User: This site poses a mixed problem: greasy side chains sit among many positive charges, so a binder has to bury oil and answer charge at once. The target is a RelE/ParE family toxin from a type II toxin-antitoxin system of Alphaproteobacteria. Its sequence: MEIVVTRTYARALRKMGVTPAEDAEIRATIAANPLAGDVIPGLDGLRKLRFAFGGRGKRGGGRAVYFLMLADDAAALVFAYAKADREDMTIAQKKMLKQLMEEIRNG
The binder is a three-helix miniprotein, and this starting version is the first template: MSIVEALQMVRQVMKQVIAEAKNISEDVREMAEELLEDFESSAARYKRVKDSGNEKAIEKAKASAISSIKKFIALMSDPDDNQ

Computed backbone of the complex, before any changes:
Amino acid sequence: MEIVVTRTYARALRKMGVTPAEDAEIRATIAANPLAGDVIPGLDGLRKLRFAFGGRGKRGGGRAVYFLMLADDAAALVFAYAKADREDMTIAQKKMLKQLMEEIRNG
Amino acid sequence: MSIVEALQMVRQVMKQVIAEAKNISEDVREMAEELLEDFESSAARYKRVKDSGNEKAIEKAKASAISSIKKFIALMSDPDDNQ
């Protein structure tokens, strides 16, 4: 399994303080089971996988890693963030961005 | 609407989302702003090449802009939180 690391992902890991051992665990988990993550509807097969780092509690230490399968044997790591660090956009904003994305693609 | 108009609207929505996000860490905010900058760069590239006849450059700029939008949605929205 080939793992392609994007600039955005590398920056996210650095800012989160992810250790080399944790980085290796993320890559090995994806390589061993690339279908383990949840497919995110409407984002062309982008997948989300959760990890717990540093022995923290279930929800307090959780991390989300986003990746995309490029081929049967290759994945791109897109970005990562701590779950507690995020607030959702509104449903209307999300729908509008998805619609505008299609206008760009199809125009 | 034209592609240029759609790109401008995306920029405005991304800025609105960042401005309205109250409880995100500085790291998430910085990542969101970086994705906005990436999007703006792709939009500028599209504007430069749209009338060039260079179909490959046009499609690359569109794809890059779309990629930034996808990443932004994933960062600022958690599908699991929609349940």
What does each side bring?

Model: The target's greasy part includes Leu97, Leu100, Met101 and Ile104, which face the binder's first and third helices. Its basic part includes Arg11, Lys15, Lys48, Arg50, Lys83 and Arg86. The binder's second helix offers acids to the first two, and its C-terminal loop offers acids to the others. Everything here is computed: models generated the interfaces, and scoring those models gave the predicted effects on binding. Nothing was measured.

User: Start in the C-terminal loop. What is the expected affinity change for proline 79 to valine?

Model: Pro79 only grazes the target's Ile40. The expected change is none to speak of, so the template stays. Val79 has no steady contact with the target either. Swapping one small greasy residue for another probably matters little where the target is hardly touched.

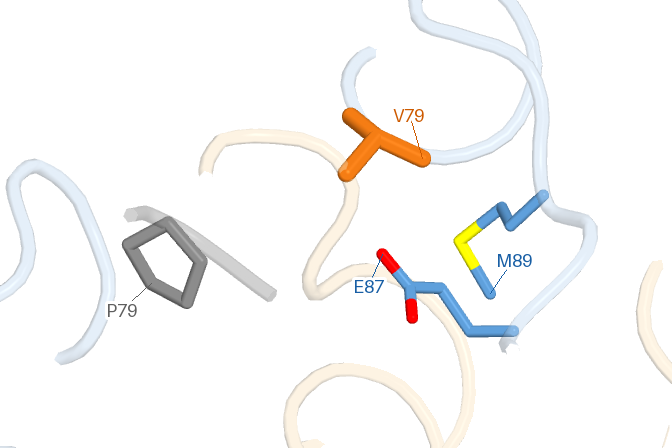
Proline 79 to valine, with the old side chain in gray, the new one in orange and the target's Glu87 and Met89 in blue. The close-ups each come from a single predicted structure, whose polar contacts are dashed; the description keeps to bonds found in a majority of the models.

User: Next, the end of the third helix. Is methionine 76 to leucine predicted to retain less affinity than the template?

Model: Met76 rests against the target's Met89 and also pairs with it backbone to backbone. The prediction is no: it retains about the same, and the template is kept. Leu76 keeps the backbone pairing but loses the side-chain contact. Leucine is similarly greasy, which may be why little changes.

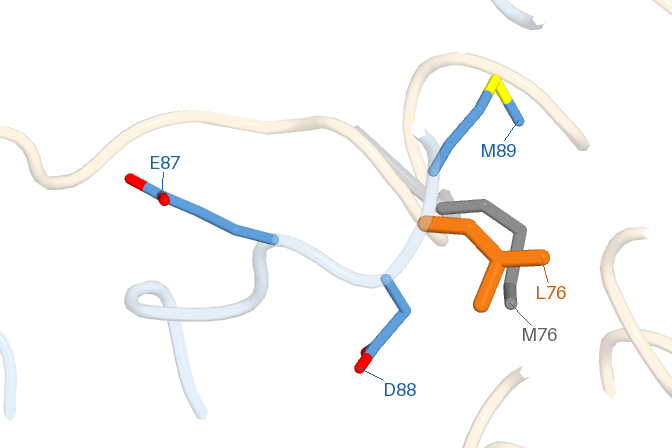
Methionine 76 to leucine, near the target's Glu87, Asp88 and Met89.

User: Is lysine 62 to arginine, early in the third helix, worth pursuing for binding?

Model: Lys62 lies against the target's Ile104 and Arg105, and its side chain hydrogen-bonds to the backbone of Arg105. Not for binding, by this prediction: the result is about level, and the template carries on unchanged. Arg62 keeps that hydrogen bond but not the packing. Both side chains are long and positive, so they probably do much the same job.

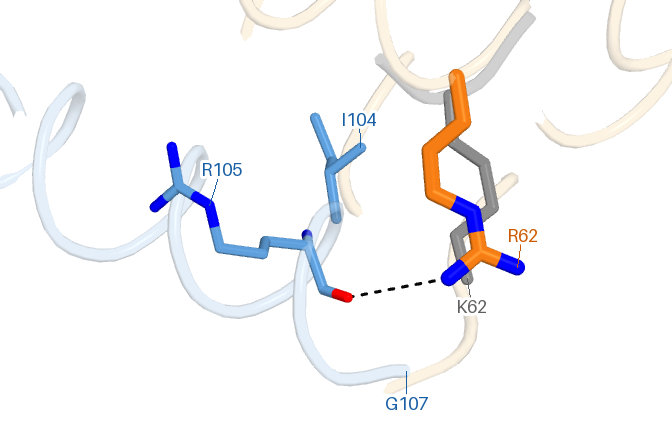
Lysine 62 to arginine, near the target's Ile104, Arg105 and Gly107.

User: Explain what aspartate 78 to lysine, in the C-terminal loop, does to the predicted binding.

Model: Asp78 forms salt bridges with the target's Lys48 and Lys83, touches Arg86, and hydrogen-bonds through its own backbone to Asp88. The change is predicted to leave binding about where it was, so the template stands. Lys78 merely brushes Arg86 and Asp88. Losing two salt bridges in basic surroundings ought to cost something, and the contacts don't explain why it doesn't.

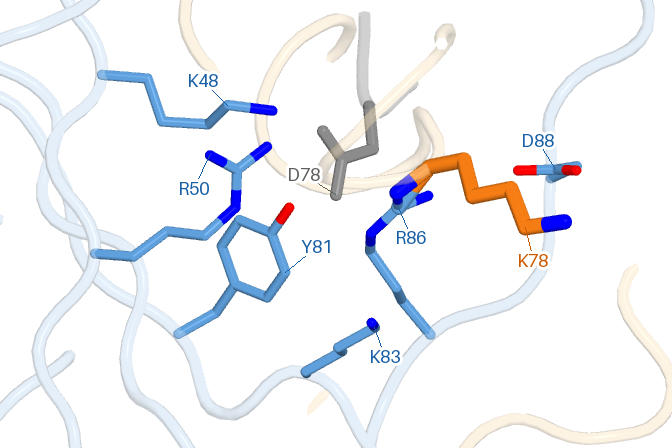
Aspartate 78 to lysine, near the target's Lys48, Arg50, Tyr81, Lys83, Arg86 and Asp88.

User: I'd like to know whether phenylalanine 72 to tyrosine, in the third helix, is predicted to improve or spoil binding.

Model: Phe72 sits against the target's Met89 and Leu97. The change seems to do neither; the prediction is roughly even, and the template remains. Tyr72 still meets Met89 but no longer Leu97. The aromatic ring is retained, which may be enough to hold the position steady.

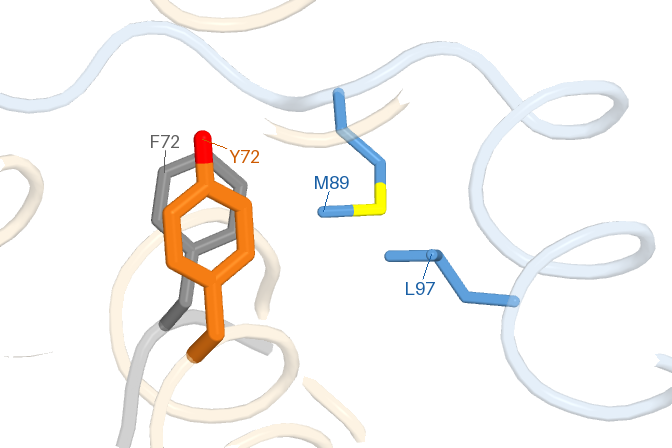
Phenylalanine 72 to tyrosine, near the target's Met89 and Leu97.

User: Near the very end of the chain, what is the expected affinity change for asparagine 82 to aspartate?

Model: Asn82 makes only glancing contact with the target's Asp88 and Lys94. An increase is expected, a plain one, and this version becomes the template. Asp82 forms a salt bridge with the target's Lys83, and the binder's Asp27, in the second helix, now pairs with Lys15. A negative charge probably suits this basic neighborhood better than a neutral amide.

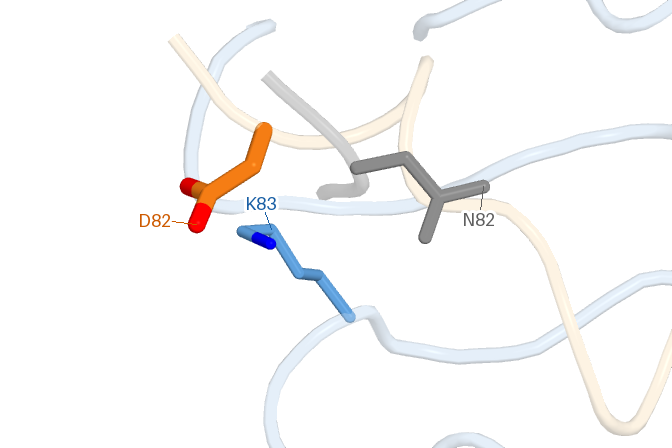
Asparagine 82 to aspartate, near the target's Lys83.

User: On that template, is leucine 75 to phenylalanine, in the third helix, predicted to retain less affinity?

Model: Leu75 nestles against the target's Phe79 and Tyr81, and its backbone hydrogen-bonds to Arg86. Yes, it is predicted to retain less, by a clear margin, and the template is not replaced. Phe75 keeps only the Phe79 contact, and Ile24 and Ser25 of the binder also lose contacts. The larger ring may simply be too bulky here.

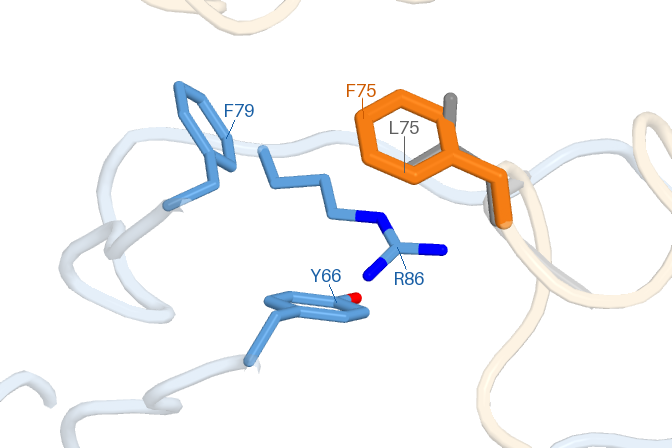
Leucine 75 to phenylalanine, near the target's Tyr66, Phe79 and Arg86.

User: Is aspartate 27 to asparagine, in the second helix, worth pursuing for binding?

Model: Asp27 lies along the target's Lys15 and forms a salt bridge with it. Yes: it is predicted to bind far better, and it becomes the template, with Asp82 still in place. Asn27 stays against Lys15, and its side chain hydrogen-bonds to the backbone of Ala12. The binder's Met31 also reaches Phe79. A neutral polar group may suit this spot better than a charge, but trading a salt bridge for a hydrogen bond doesn't account for so large a gain.

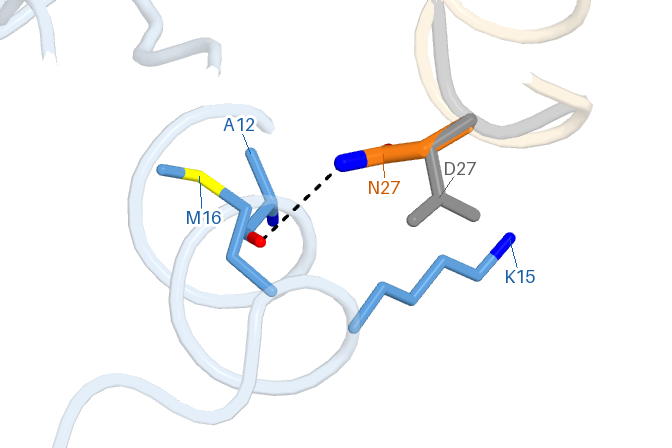
Aspartate 27 to asparagine, near the target's Ala12, Lys15 and Met16.

User: Now a candidate with three changes: asparagine 27 to tryptophan, serine 77 to aspartate, and aspartate 82 back to asparagine. Explain what they do together to predicted binding.

Model: Asn27 has the Ala12 and Lys15 contacts just described. Ser77 hydrogen-bonds to the target's Lys94, and Asp82 forms a salt bridge with that same lysine in this model. Together the changes are predicted to impair binding, plainly, so the template is retained. Trp27 covers Ala12 and Lys15, Asp77 pairs with Lys94 but sits near the like-charged Asp88, and Asn82 holds nothing steadily. The binder's Glu30 also loses its salt bridge with Lys15. Bulky tryptophan may be part of the trouble, but the three effects can't be separated.

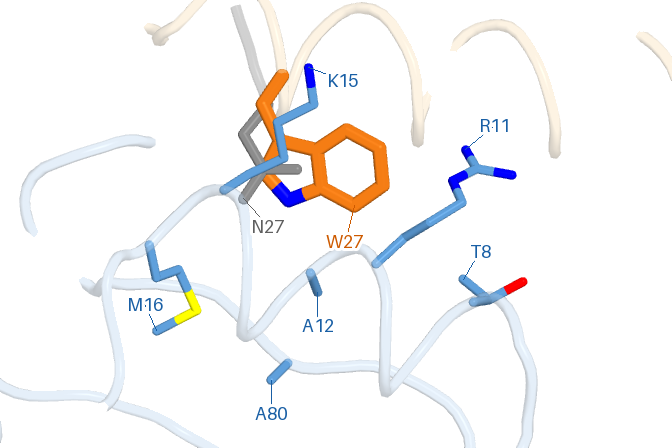
Asparagine 27 to tryptophan, near the target's Thr8, Arg11, Ala12, Lys15, Met16 and Ala80.

User: Back in the C-terminal loop, does aspartate 80 to asparagine tend to improve or spoil binding in the predictions?

Model: Asp80 forms salt bridges with three basic residues of the target: Lys48, Arg50 and Arg63. The change is predicted to spoil binding badly, and the template is unchanged. Asn80 only skims the target's Asp38 and Arg50. A neutral amide can't form salt bridges, which is the likely reason.

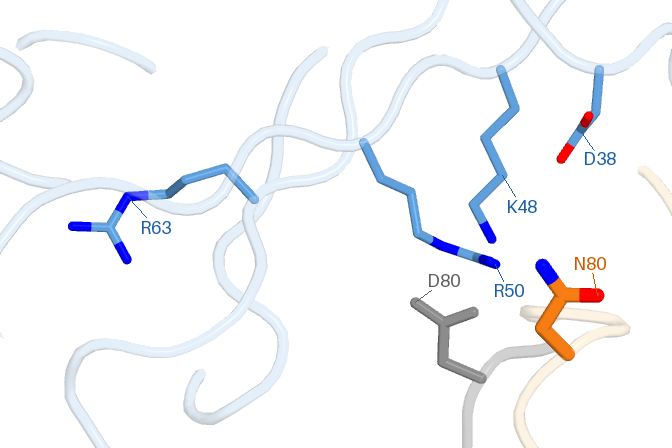
Aspartate 80 to asparagine, near the target's Asp38, Lys48, Arg50 and Arg63.

User: What is the expected affinity change for asparagine 27 to proline?

Model: Asn27 is the residue that touches Lys15 and hydrogen-bonds to the backbone of Ala12. A large decrease is expected, and the template holds its place. Pro27 still touches Lys15, but the hydrogen bond is gone, as is the binder's Met31 contact with Phe79. Proline's side chain has no polar group to replace the amide, which probably contributes.

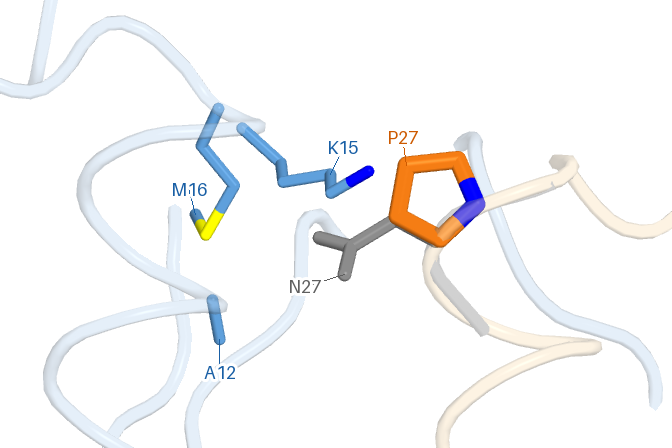
Asparagine 27 to proline, near the target's Ala12, Lys15 and Met16.

User: In the third helix, is lysine 71 to valine predicted to retain less affinity than the template?

Model: Lys71 stretches over the target's Val78 and Phe79. Yes, it is predicted to retain far less, and the template stays put. Val71 reaches only Phe79, and contacts made by the binder's Asn27, Met31 and Lys62 drop out too. The shorter side chain likely covers less, though that seems too little to explain so steep a fall.

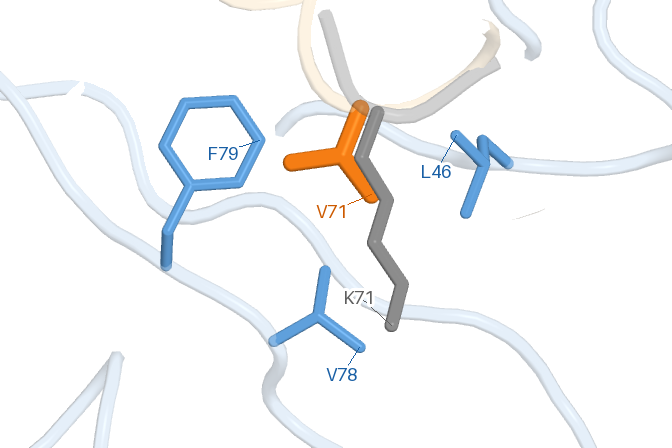
Lysine 71 to valine, near the target's Leu46, Val78 and Phe79.

User: Another candidate combines valine 28 to arginine in the second helix with aspartate 78 to lysine and aspartate 80 to arginine in the loop. Is it worth pursuing for binding?

Model: Val28 rests on the target's Asp85 and Arg86. Asp78 forms a salt bridge with Lys48 and hydrogen-bonds to Tyr81, while Asp80 holds Lys48, Arg50 and Arg63. No: it is predicted to bind far worse, and the template is kept. Arg28 gains a salt bridge with Asp88, but Lys78 and Arg80 barely meet that residue. Positive charges facing a basic surface are the likely problem, though no single change can be blamed.

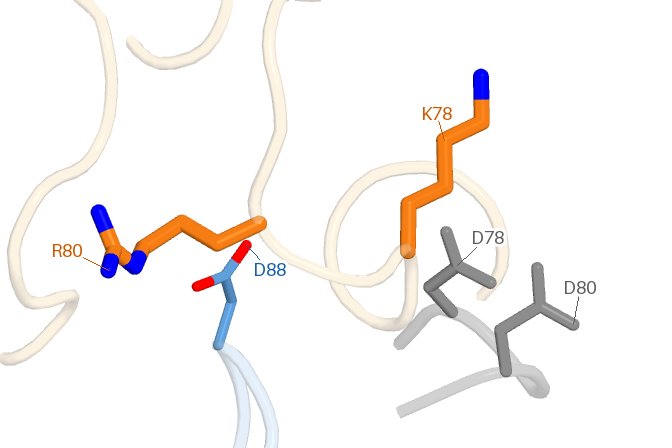
Aspartate 78 to lysine and aspartate 80 to arginine, near the target's Asp88.

User: Explain what this trio does to predicted binding: isoleucine 3 to valine and valine 10 to alanine in the first helix, with lysine 70 to alanine in the third.

Model: Ile3 touches the target's Ile104 and Gly107, and Val10 touches Leu97 and Leu100. Lys70 lies over Leu43, Asp44 and Met101, with a salt bridge to Asp44. Together the changes are predicted to enhance binding, plainly, and all three join the template. Val3 keeps both contacts, Ala10 keeps Leu100, and Ala70 keeps Leu43. The binder's Met14 and Ile69 now reach Leu97. Smaller side chains may let the helices settle closer, but the contacts don't show which change helps.

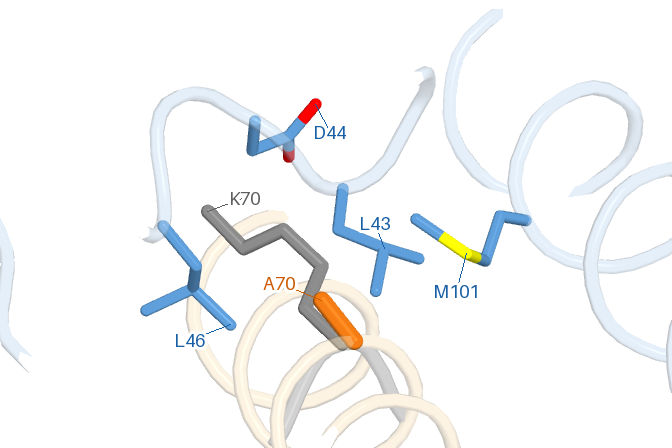
Lysine 70 to alanine, near the target's Leu43, Asp44, Leu46 and Met101.

User: On this new template, does alanine 6 to valine, in the first helix, tend to improve or spoil predicted binding?

Model: Ala6 lightly touches the target's Leu100, Glu103 and Ile104. It seems to do neither; the prediction is about even, and the template is left alone. Val6 presses more fully on the same three residues, while the binder's Val3 loses Ile104. The gain and the loss may offset each other.

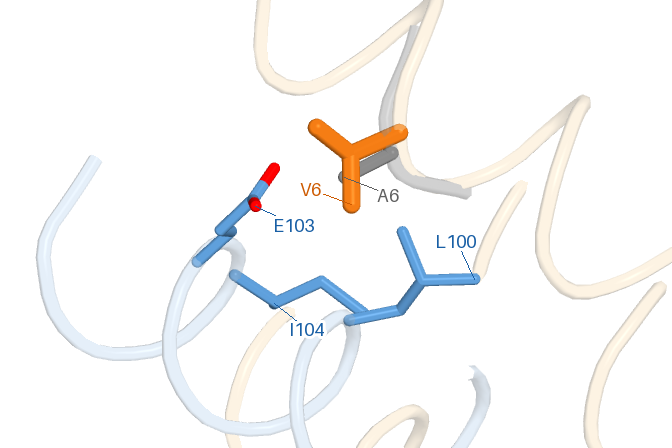
Alanine 6 to valine, near the target's Leu100, Glu103 and Ile104.

User: What is the expected affinity change when leucine 7 becomes lysine, alanine 10 becomes methionine and asparagine 27 becomes methionine, all at once?

Model: Leu7 sits on the target's Ile104, Ala10 on Leu100 and Asn27 on Lys15. A large decrease is expected, so the template survives. Lys7 still touches Ile104, Met10 adds Leu97 and Met101, and Met27 spreads over Ala12, Lys15, Met16 and Tyr81. More contact clearly doesn't mean better predicted binding. A charge at greasy position 7 is one plausible cost, but the changes aren't separable.

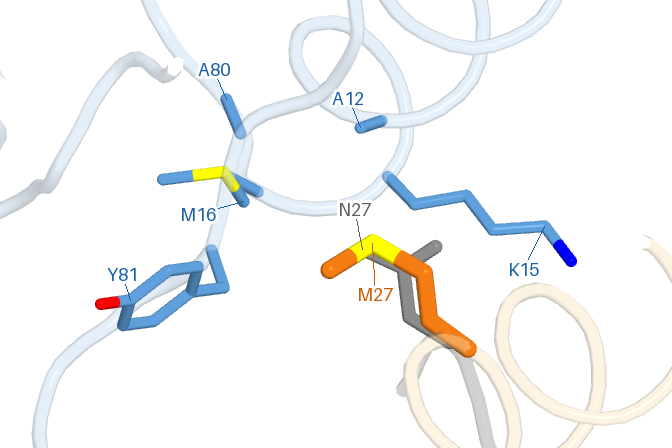
Asparagine 27 to methionine, near the target's Ala12, Lys15, Met16, Ala80 and Tyr81.

User: So which design is the overall best?

Model: The template carrying valine 3, alanine 10, asparagine 27, alanine 70 and aspartate 82. It is predicted to bind far better than the starting design, though whether it really binds is unknown. Its sequence: MSVVEALQMARQVMKQVIAEAKNISENVREMAEELLEDFESSAARYKRVKDSGNEKAIEKAKASAISSIAKFIALMSDPDDDQ

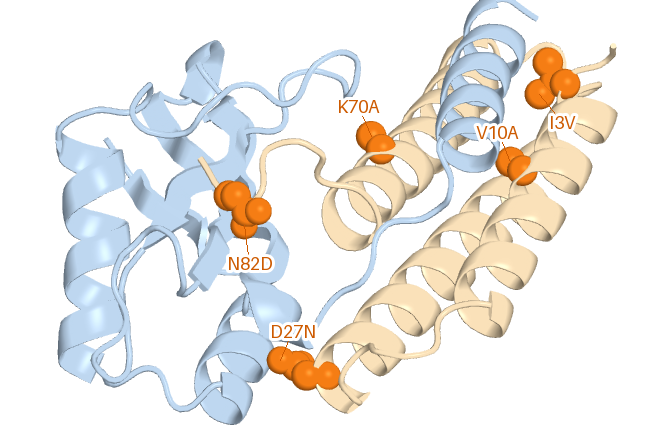
The whole complex, with the target in pale blue, the binder in pale orange and the side chains that differ from the start as orange spheres.

User: What does this target want from a binder, then?

Model: The predictions favor a greasy core with acids at its edge. In the core, Leu7, Val13, Ile66, Ile69, Phe72 and Ile73 cover the target's Leu97, Leu100, Met101 and Ile104. Most of these were never changed alone, so their importance is inferred from contacts.

The clearest charge lesson is position 80: keep aspartate near Lys48, Arg50 and Arg63, since even neutral asparagine is predicted to cost a great deal. Aspartate is also favored at 82, although its salt-bridge partner shifts between models and none is listed in the final one. Position 78 is less certain, because lysine there is tolerated alone and appears in a losing candidate only alongside other changes. Glu30 and Glu34 answer Lys15 and Arg11, but neither was tested.

Position 27 favors asparagine. Aspartate is predicted to be much weaker and proline far worse, while tryptophan and methionine appear only in losing combinations. The final model keeps Asn27 against Lys15 without listing the Ala12 hydrogen bond, so the reason remains open.

Leucine is preferred to phenylalanine at 75, and lysine to valine at 71. Small residues at 3, 10 and 70 are favored as a set, not proven one by one. Positions 6, 62, 72, 76 and 79 tolerate the similar residues tried. What to avoid, on these predictions, is losing the acid at 80, putting a bulkier ring at 75, or adding contact for its own sake.